# Nanobody substitutions against a DUF2589 domain-containing protein

The target is a DUF2589 domain-containing protein from Sterolibacterium.

Target sequence: MSHDHAAAQQDERSFKNEFMQILHTMTIPMFHEFASDARGNGFPADSGEGLDEQGNPYVRVRFILDRRATLDSQPENECTLVFKGLLAEEKIDIHAAYDQRPGKEAAYHETLEIQMINQLGLEDQLTDFLSAAMACRKGEAVPLRKREERAQAAAGQPPAASAASAAATLPAEPQPITIVWKNREKKAG

Starting nanobody, numbered sequentially along the chain: QVQLVESGGGSVQAGGSLRLSCAASGSISSIKAMGWFRQAPGKEREGVAALIDGGVMTYYANSVKGRFTVSLDNAKNTVYLQMNSLKPEDTALYYCAASPYFAVRMDNSGRYNYWGQGTQVTVSA

In silico complex, binder last:
């Protein structure tokens, strides 16, 4: 009985160590740079890390698309992206709020296996985050990549040939898409 | 359909300046972001600077911050890259690119659907 308890705690510590490595080497610096770039453009923004009530570590970035605002002055207008390690489930939780105004709420949630996380996938998450936040404020459809393209990017294989040949191929007009929240299947990718 | 034509490349000595231009034509009302990318021989293409939503946000690679400035002339549908204090490391083929998405980071070139032919910049020591 205590042996099974110790083994389960060892597995959780292994996931936590790997998650913290991702945070320190990729997510924290990338979220900090996003916030710094937003502030450089005159928008209130910050990033920070913490623990939730269950002791799950996370990093958050937030900003407001209003140069006259200060953080916490317009909580309905805050755009937030949270990257959290669910230690008990050994999974990554990604939550974005693009708009929190009553009647205009727009958000995104995804749960991933830790093996799906890499720098290119995090760049896509930050790109989607800004794109969706700006589209919501303009009343436009949110131009999110198709699920298949996001899964491919998250797997760490940018389609270098496809990306490199974008200029050689006439790009299709992007399809405007409304944010449609679907529960992600929990099957490991 | 969007067409992009770069100009303004050339040779300059270190410490010099160049201004690149990118004239856009076609269905340009759908463009949400424009950016500059570069590729040096033997290296991967990298983002240099980007304009989001007509200049609501601008982004710069850390290697060019404070030296390069991206700007837009809406009347001419032309994006500029002012390059000051040029270094030999800036030697590359420079591409203009445009996106129908609000691309945040210029190092995500897959979000840019329209590309110019490129213009060569060479900086001598």
């Amino acid at each position: 009985m205590s042996h099974d308890h110790a083994a389960a705690q060892q597995d959780e510590r292994s996931f936590k160590n790997e998650f913290m490595q991702i945070l320190h080497t990729m997510t924290i610096p990338m979220f900090h740079e996003f916030a710094s770039d937003a502030r450089g453009n005159g928008f209130p923004a910050d990033s920070g890390e913490g623990l939730d009530e269950q002791g799950n570590p996370y990093v958050r970035v937030r900003f407001i698309l209003d140069r006259r605002a200060t953080l916490d002055s317009q909580p309905e207008n805050e755009c937030t992206l949270v990257f959290k390690g669910l230690l008990a489930e050994e999974k990554i939780d990604i939550h974005a709020a693009y708009d929190q105004r009553p009647g205009k709420e727009a958000a995104y949630h995804e749960t991933l296996e830790i093996q799906m996380i890499n720098q290119l996938g995090l760049e896509d998450q930050l790109t989607d985050f800004l794109s969706a936040a700006m589209a919501c404020r303009k009343g436009e459809a949110v131009p999110l990549r198709k699920r298949e393209e996001r899964a491919q990017a998250a797997a760490g294989q940018p389609p270098a040939a496809s990306a490199a040949s974008a200029a050689a191929t006439l790009p299709a007009e992007p399809q405007p898409i409304t944010i449609v929240w679907k529960n992600r299947e929990k099957k490991a990718g | 359909q969007v067409q992009l034509v770069e100009s303004g490349g050339g040779s300059v000595q270190a410490g010099g300046s160049l201004r690149l231009s990118c004239a856009a034509s076609g269905s340009i009302s759908s463009i949400k972001a424009m950016g500059w990318f570069r590729q040096a021989p033997g290296k991967e293409r990298e983002g240099v600077a980007a304009l989001i939503d007509g200049g609501v946000m601008t982004y710069y690679a850390n290697s060019v911050k404070g030296r390069f400035t991206v700007s837009l002339d809406n009347a001419k549908n032309t994006v500029y890259l002012q390059m000051n204090s040029l270094k030999p490391e800036d030697t590359a083929l420079y591409y203009c690119a445009a996106s129908p998405y609000f691309a945040v980071r210029m190092d995500n070139s897959g979000r840019y659907n329209y590309w110019g032919q490129g213009t060569q910049v060479t900086v001598s020591a």

Every structure and binding outcome described here is computed, not measured.

## Design 1

In the binder's CDR3, phenylalanine 102 goes to isoleucine, alanine 103 to serine and methionine 106 to arginine. Predicted affinity rises, and this becomes the baseline.

Phe102 lay across the target helix from Ser131 to Lys138, whereas the smaller Ile102 sits against Leu130 and Ser131. The binder shifts, gaining hydrogen bonds from Thr58 to target Asn41 and from the Val104 backbone to target Thr127, although its Arg111 loses target Thr127 and Asp128. Ser103 and Arg106 make little or no contact, so the benefit may lie in the reseating.

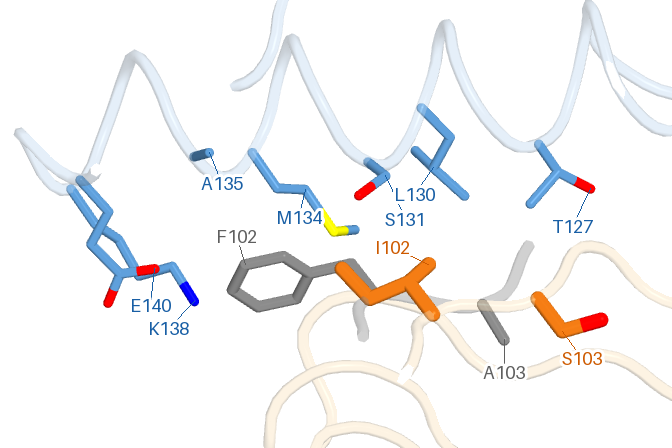
Phenylalanine 102 to isoleucine and alanine 103 to serine, with old side chains gray, new ones orange and target residues, including Leu130 and Ser131, blue. Each close-up shows one of several predicted models, with close polar atoms joined by dashes; the description keeps to bonds found in a majority of the models.

## Design 2

Changing aspartate 53 to proline in CDR2 and arginine 106 to lysine in CDR3 brings a large predicted loss.

In the baseline, Asp53 forms a salt bridge with target Lys138, while Arg106 has no stable partner. The variant cannot be placed reliably, so its contacts are unknown. Proline is the likelier cause, since it removes the charge and constrains the loop backbone.

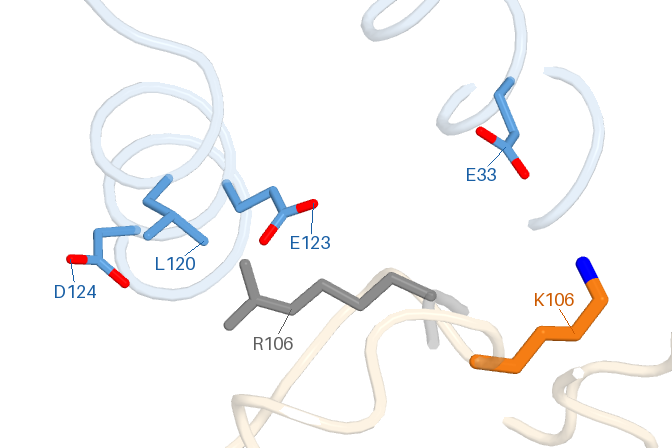
Arginine 106 to lysine, with target Glu33, Glu123 and Asp124.

## Design 3

This design takes aspartate 53 to phenylalanine, threonine 58 to serine and isoleucine 102 to threonine. By the model, it is far less likely to bind.

No dependable arrangement of the complex emerges. Serine could in principle keep the hydrogen bonds to target Asn41, but phenylalanine cannot form the salt bridge with target Lys138, and threonine offers target Leu130 less hydrocarbon than Ile102 does. These possible costs cannot be separated.

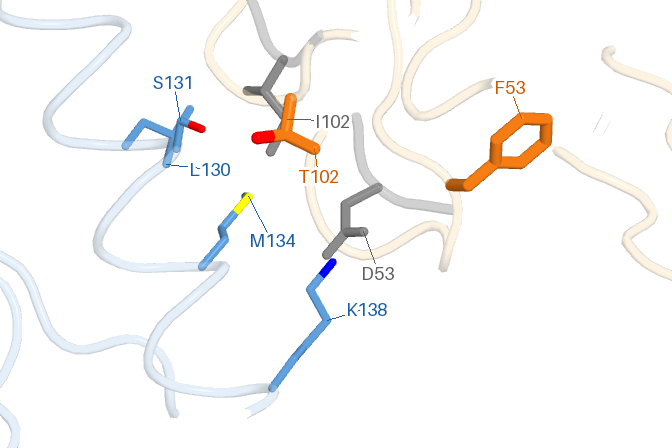
Isoleucine 102 to threonine and aspartate 53 to phenylalanine, superimposed on the earlier pose, with target Leu130, Met134 and Lys138.

## Design 4

Lysine 32 to arginine in CDR1 accompanies aspartate 53 to leucine and isoleucine 102 to phenylalanine. The modelled interaction gets much weaker.

Binder Lys32 pairs with target Glu140 while lying near the like charge of Lys138, and arginine keeps that positive charge. Phe102 was already accommodated in the starting design. With no trustworthy pose to inspect, suspicion falls mainly on Leu53, which resembles aspartate in shape but lacks its carboxylate.

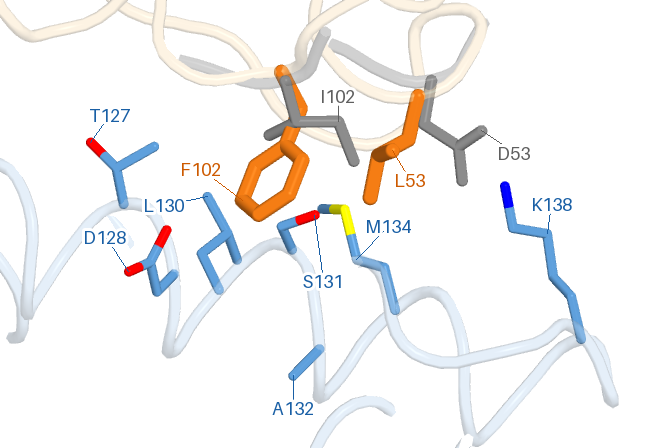
Isoleucine 102 to phenylalanine and aspartate 53 to leucine, overlaid on the earlier pose, with target Ser131, Met134 and Lys138.

## Design 5

Within CDR2, threonine 58 goes to arginine and tyrosine 59 to phenylalanine. Predicted affinity is about unchanged, and neither substitution is kept.

Arg58 gives up the side-chain hydrogen bond to target Asn41 but retains the backbone one. Despite a shift in pose, Phe59 rests on target Asp37 and Leu130 as tyrosine did. Both hydroxyls therefore look dispensable in this combination.

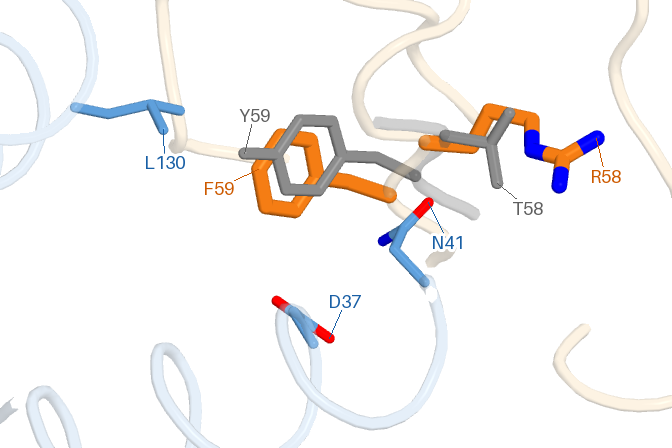
Tyrosine 59 to phenylalanine and threonine 58 to arginine, with target Asp37, Asn41 and Leu130.

## Design 6

With aspartate 53 changed to valine and valine 56 to methionine, the binder badly underperforms in silico.

Baseline Val56 nestles against target Phe43 and Met134, and its backbone hydrogen bonds to target Arg67. The model finds no convincing placement for the variant. A longer methionine might crowd this patch, though losing the acid opposite target Lys138 could be enough by itself.

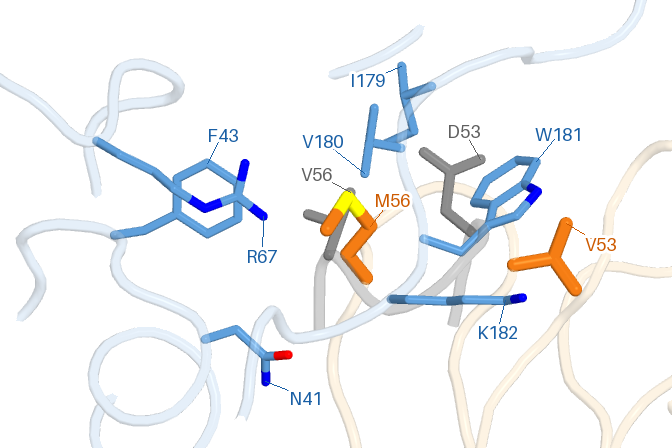
Valine 56 to methionine and aspartate 53 to valine, with target residues including Asn41, Phe43 and Arg67.

## Design 7

The substitutions are methionine 57 to histidine, valine 104 to tryptophan and arginine 105 to histidine. Predicted affinity falls sharply.

Met57 normally reaches among target Ala38, Asn41, Phe43, Phe63, Leu130 and Met134. Val104 fits against target Leu126, Thr127 and Leu130, and Arg105 pairs with target Glu33. The new geometry is uncertain, but a polar ring in a mostly hydrophobic patch, an oversized indole and a lost charge could each contribute.

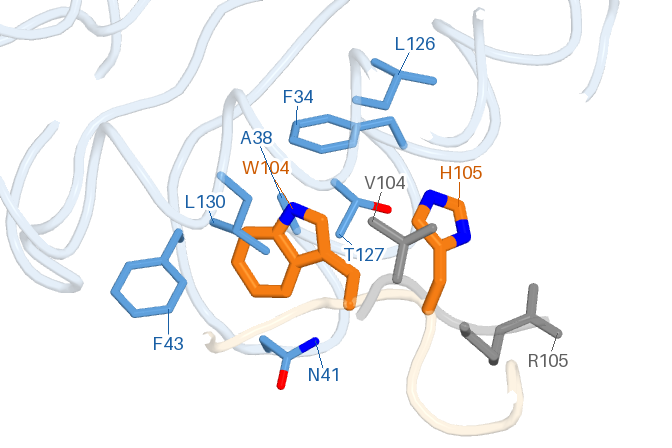
Valine 104 to tryptophan and arginine 105 to histidine, with target Phe34, Leu126, Thr127 and Leu130.

## Design 8

Taking valine 56 to isoleucine and tyrosine 59 to phenylalanine leaves the modelled interaction about as strong as before. Design 1 remains the baseline.

Ile56 keeps target Met134 and the backbone bond to Arg67 but loses Phe43, and in the shifted pose binder Met57 leaves target Met134. Phe59 again preserves tyrosine's contacts. These conservative changes seem tolerated without adding anything.

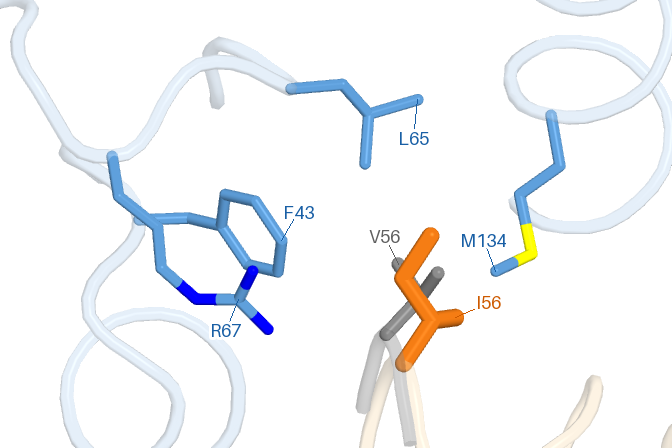
Valine 56 to isoleucine, with target Phe43, Arg67 and Met134.

## Design 9

Here glycine 55 goes to serine and tyrosine 59 to glutamate. The model rates binding as much less likely.

Gly55 only grazes target Arg67, while Tyr59 covers target Asp37 and Leu130. No credible pose is available for the variant, but glutamate would replace a ring with a negative charge beside Asp37, inviting repulsion. Serine may also hinder a loop conformation that glycine allows.

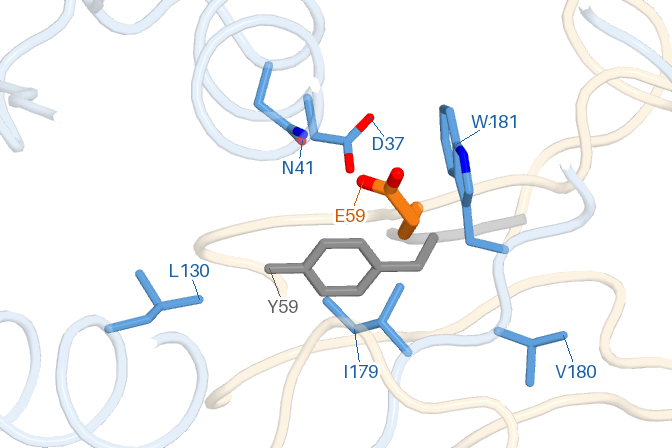
Tyrosine 59 to glutamate, with target residues including Asp37, Asn41 and Leu130.

## Design 10

Alanine 33 to methionine in CDR1 comes with valine 104 to isoleucine in CDR3. The result is a large predicted gain and a new baseline.

Ile104 keeps target Leu126 and Thr127, including the backbone hydrogen bond, and trades Leu130 for Glu123. As the binder shifts, its Arg111 forms a salt bridge with target Glu123. Neither alanine nor methionine at 33 holds a target contact, so any contribution is presumably indirect, perhaps through supporting the loops. The contacts alone do not explain so large a change.

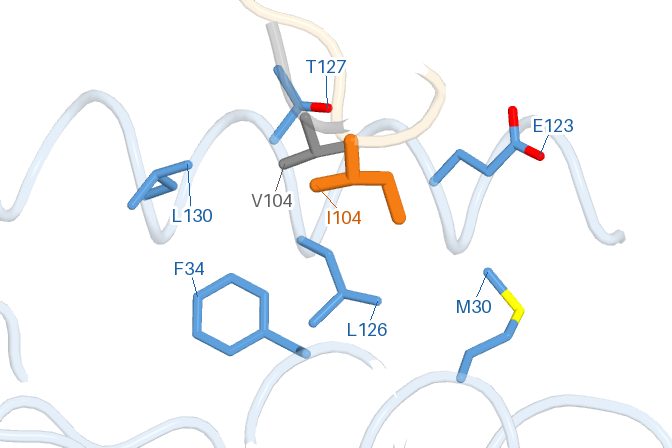
Valine 104 to isoleucine, with target Glu123, Leu126, Thr127 and Leu130.

## Design 11

Isoleucine 104 returns to valine, alongside arginine 106 to histidine and arginine 111 to lysine. The modelled interaction gets stronger, and all three substitutions join Met33 in the baseline.

In the adjusted pose, Val104 retains isoleucine's partners and adds target Phe34. Arg106 and Arg111 had formed salt bridges with target Asp37 and Glu123 respectively, yet their replacements make no lasting contact. Those bridges are apparently expendable, as is isoleucine at 104, and a better hydrophobic fit may compensate.

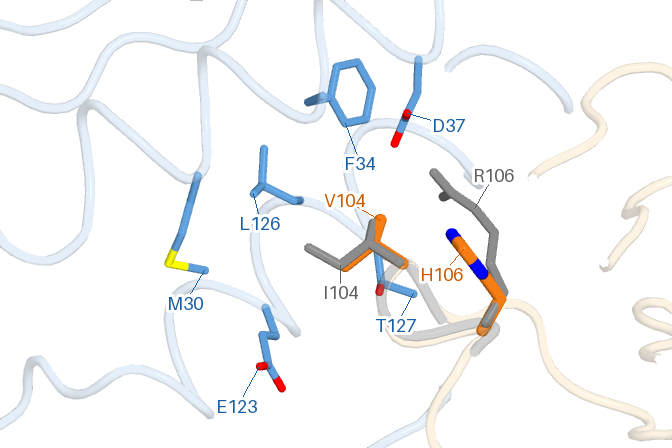
Isoleucine 104 to valine and arginine 106 to histidine, with target Phe34, Asp37, Glu123 and Leu126.

## Design 12

When serine 103 goes to asparagine and valine 104 to asparagine, predicted affinity falls.

Asn103 lies against target Thr127 and hydrogen bonds to it, where serine merely brushed it. Asn104 keeps target Phe34, Leu126 and Thr127 but loses Glu123. Placing an amide against the hydrophobic Phe34 and Leu126 probably costs more in lost hydration than the new hydrogen bond repays.

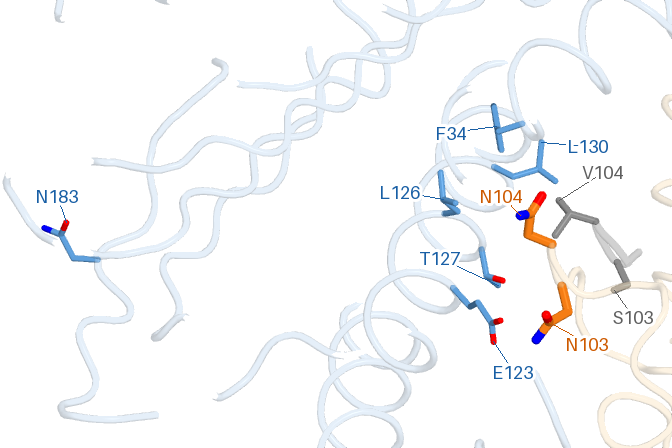
Valine 104 to asparagine and serine 103 to asparagine, with target Phe34, Leu126 and Thr127.

## Design 13

This variant changes tyrosine 59 to leucine and serine 103 to alanine. It underperforms the baseline in silico.

Leu59 still meets target Asp37, and Ala103 stays at the fringe of target Thr127. The shifted binder even adds contacts, from Met57, Val104 and Arg105 to target Asp37, Leu130 and Glu33 respectively. The contacts thus do not account for the loss, though a flat ring may suit position 59 better than a branched chain.

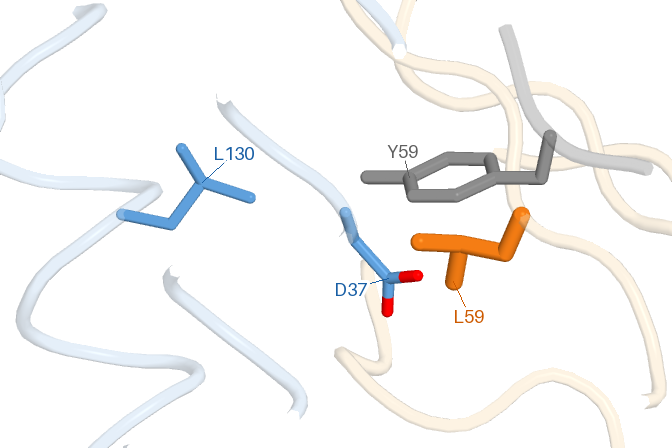
Tyrosine 59 to leucine, with target Asp37 and Leu130.

## Design 14

Isoleucine 52 to proline, tyrosine 59 to asparagine and histidine 106 to proline together produce a large predicted loss.

The binder adopts a different pose. Pro52 scarcely reaches target Met134, which isoleucine lay against, and Asn59 loses tyrosine's contact with target Asp37. Pro106 skims target Asn41, whereas histidine had no partner. Besides the lost packing, the prolines may distort both CDR2 and CDR3.

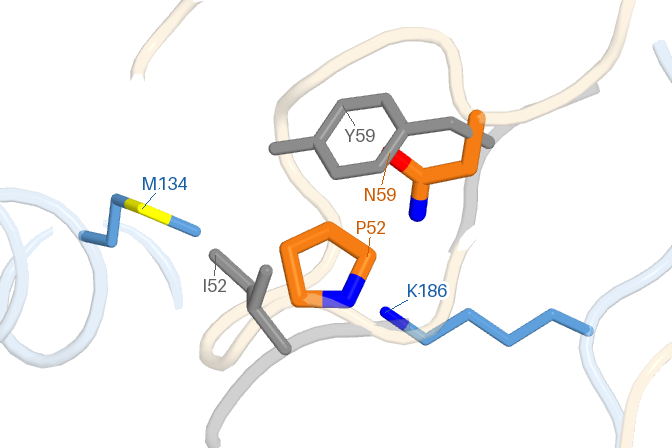
Isoleucine 52 to proline and tyrosine 59 to asparagine, with the old binder superimposed on the new pose and target Met134 and Lys186 drawn.

## Design 15

Valine 56 goes to leucine and isoleucine 102 to tryptophan. By the model, the binder becomes less likely to bind.

Leu56 retains valine's contacts with target Phe43, Met134 and Arg67. Trp102 presses on target Ser131 and Met134, which Ile102 touches only lightly in this baseline, but the pose moves and binder Val104 loses its packing against target Thr127. The bulky indole may be levering CDR3 out of position.

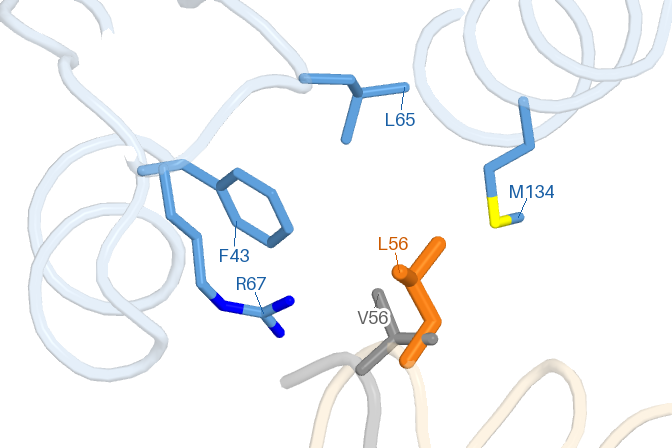
Valine 56 to leucine, with target Phe43, Arg67 and Met134.

## Design 16

Aspartate 53 to arginine is paired with isoleucine 102 to tyrosine, and the modelled interaction gets far weaker.

Asp53 both contacted target Met134 and paired with Lys138, while Arg53 only just reaches that lysine and shares its charge. Tyr102 settles on target Met134, and binder Val104 again loses packing with target Thr127 as the pose shifts. That echoes design 15, so the charge reversal plausibly explains the greater damage here.

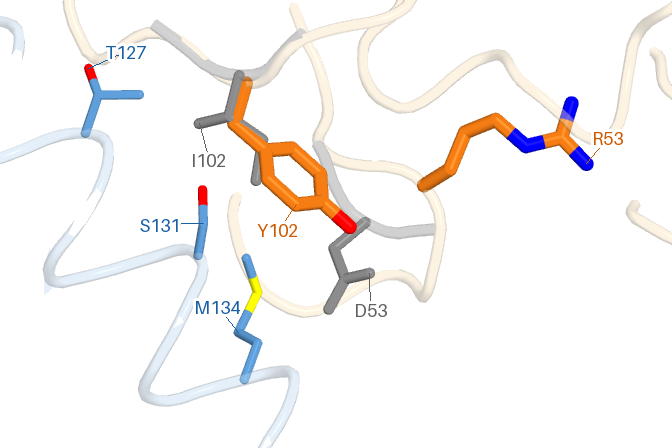
Isoleucine 102 to tyrosine and aspartate 53 to arginine, with the old binder overlaid on the new pose beside target Thr127, Ser131 and Met134.

## Design 17

The binder changes methionine 57 to tyrosine and arginine 105 to lysine. Predicted affinity falls.

Tyr57 gains target Asp37 and Leu130 and hydrogen bonds to the backbone of target Ala38. However, it no longer reaches target Phe63, and neighbouring binder Val56 comes away from target Phe43 and Met134. Lys105 stays against target Glu123 without arginine's salt bridge. Either the disturbed hydrophobic packing or the lost ion pair could outweigh the additions.

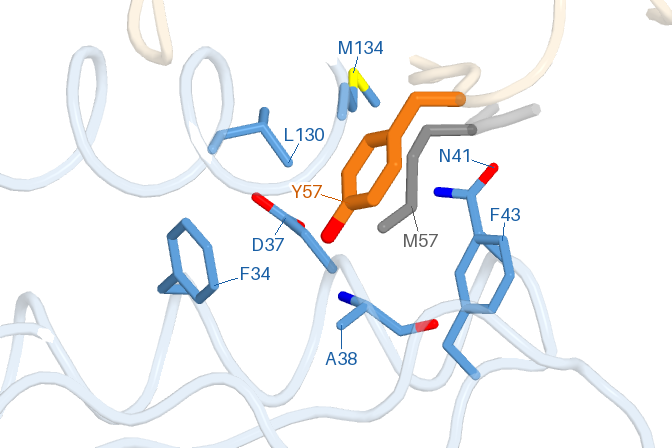
Methionine 57 to tyrosine, with target Asp37, Ala38, Phe43 and Met134.

## The best design and what the target favors

Design 11 is the best overall and far outperforms the start in silico, although its predicted interface is only moderately confident. It differs from the start in carrying Met33, Ile102, Ser103, His106 and Lys111.

Final sequence: QVQLVESGGGSVQAGGSLRLSCAASGSISSIKMMGWFRQAPGKEREGVAALIDGGVMTYYANSVKGRFTVSLDNAKNTVYLQMNSLKPEDTALYYCAASPYISVRHDNSGKYNYWGQGTQVTVSA

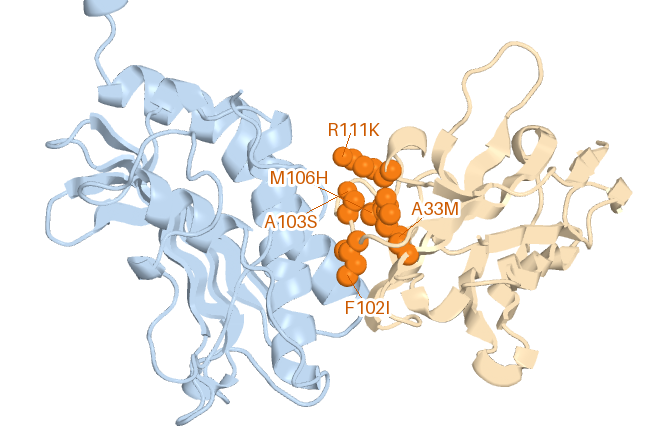
The whole final complex, with the target pale blue, the binder pale orange and side chains that differ from the start as orange spheres.

The predictions favor a hydrophobic CDR2 surface with an acid at its edge. Binder Ile52, Val56 and Met57 gather around target Met134, with a compact branched residue suiting 56 and flexible methionine at 57 reaching target Phe43 and Phe63. Asp53 pairs with target Lys138, and every design replacing it suffers a large predicted loss, though it is never changed alone. Position 58 holds target Asn41 through its backbone, and 59 appears to need an aromatic ring against target Asp37.

In CDR3, the models favor valine or isoleucine at 104, lying against target Leu126 with a backbone hydrogen bond to Thr127, and arginine at 105 beside a target glutamate. None of the retained substitutions makes a substantial final contact, so they may help by positioning these anchors.

Judging from combined substitutions, the predictions disfavor losing the acid at 53, placing an acid at 59, putting rings at 57 or 102, making 104 polar or very bulky, and introducing proline into CDR2.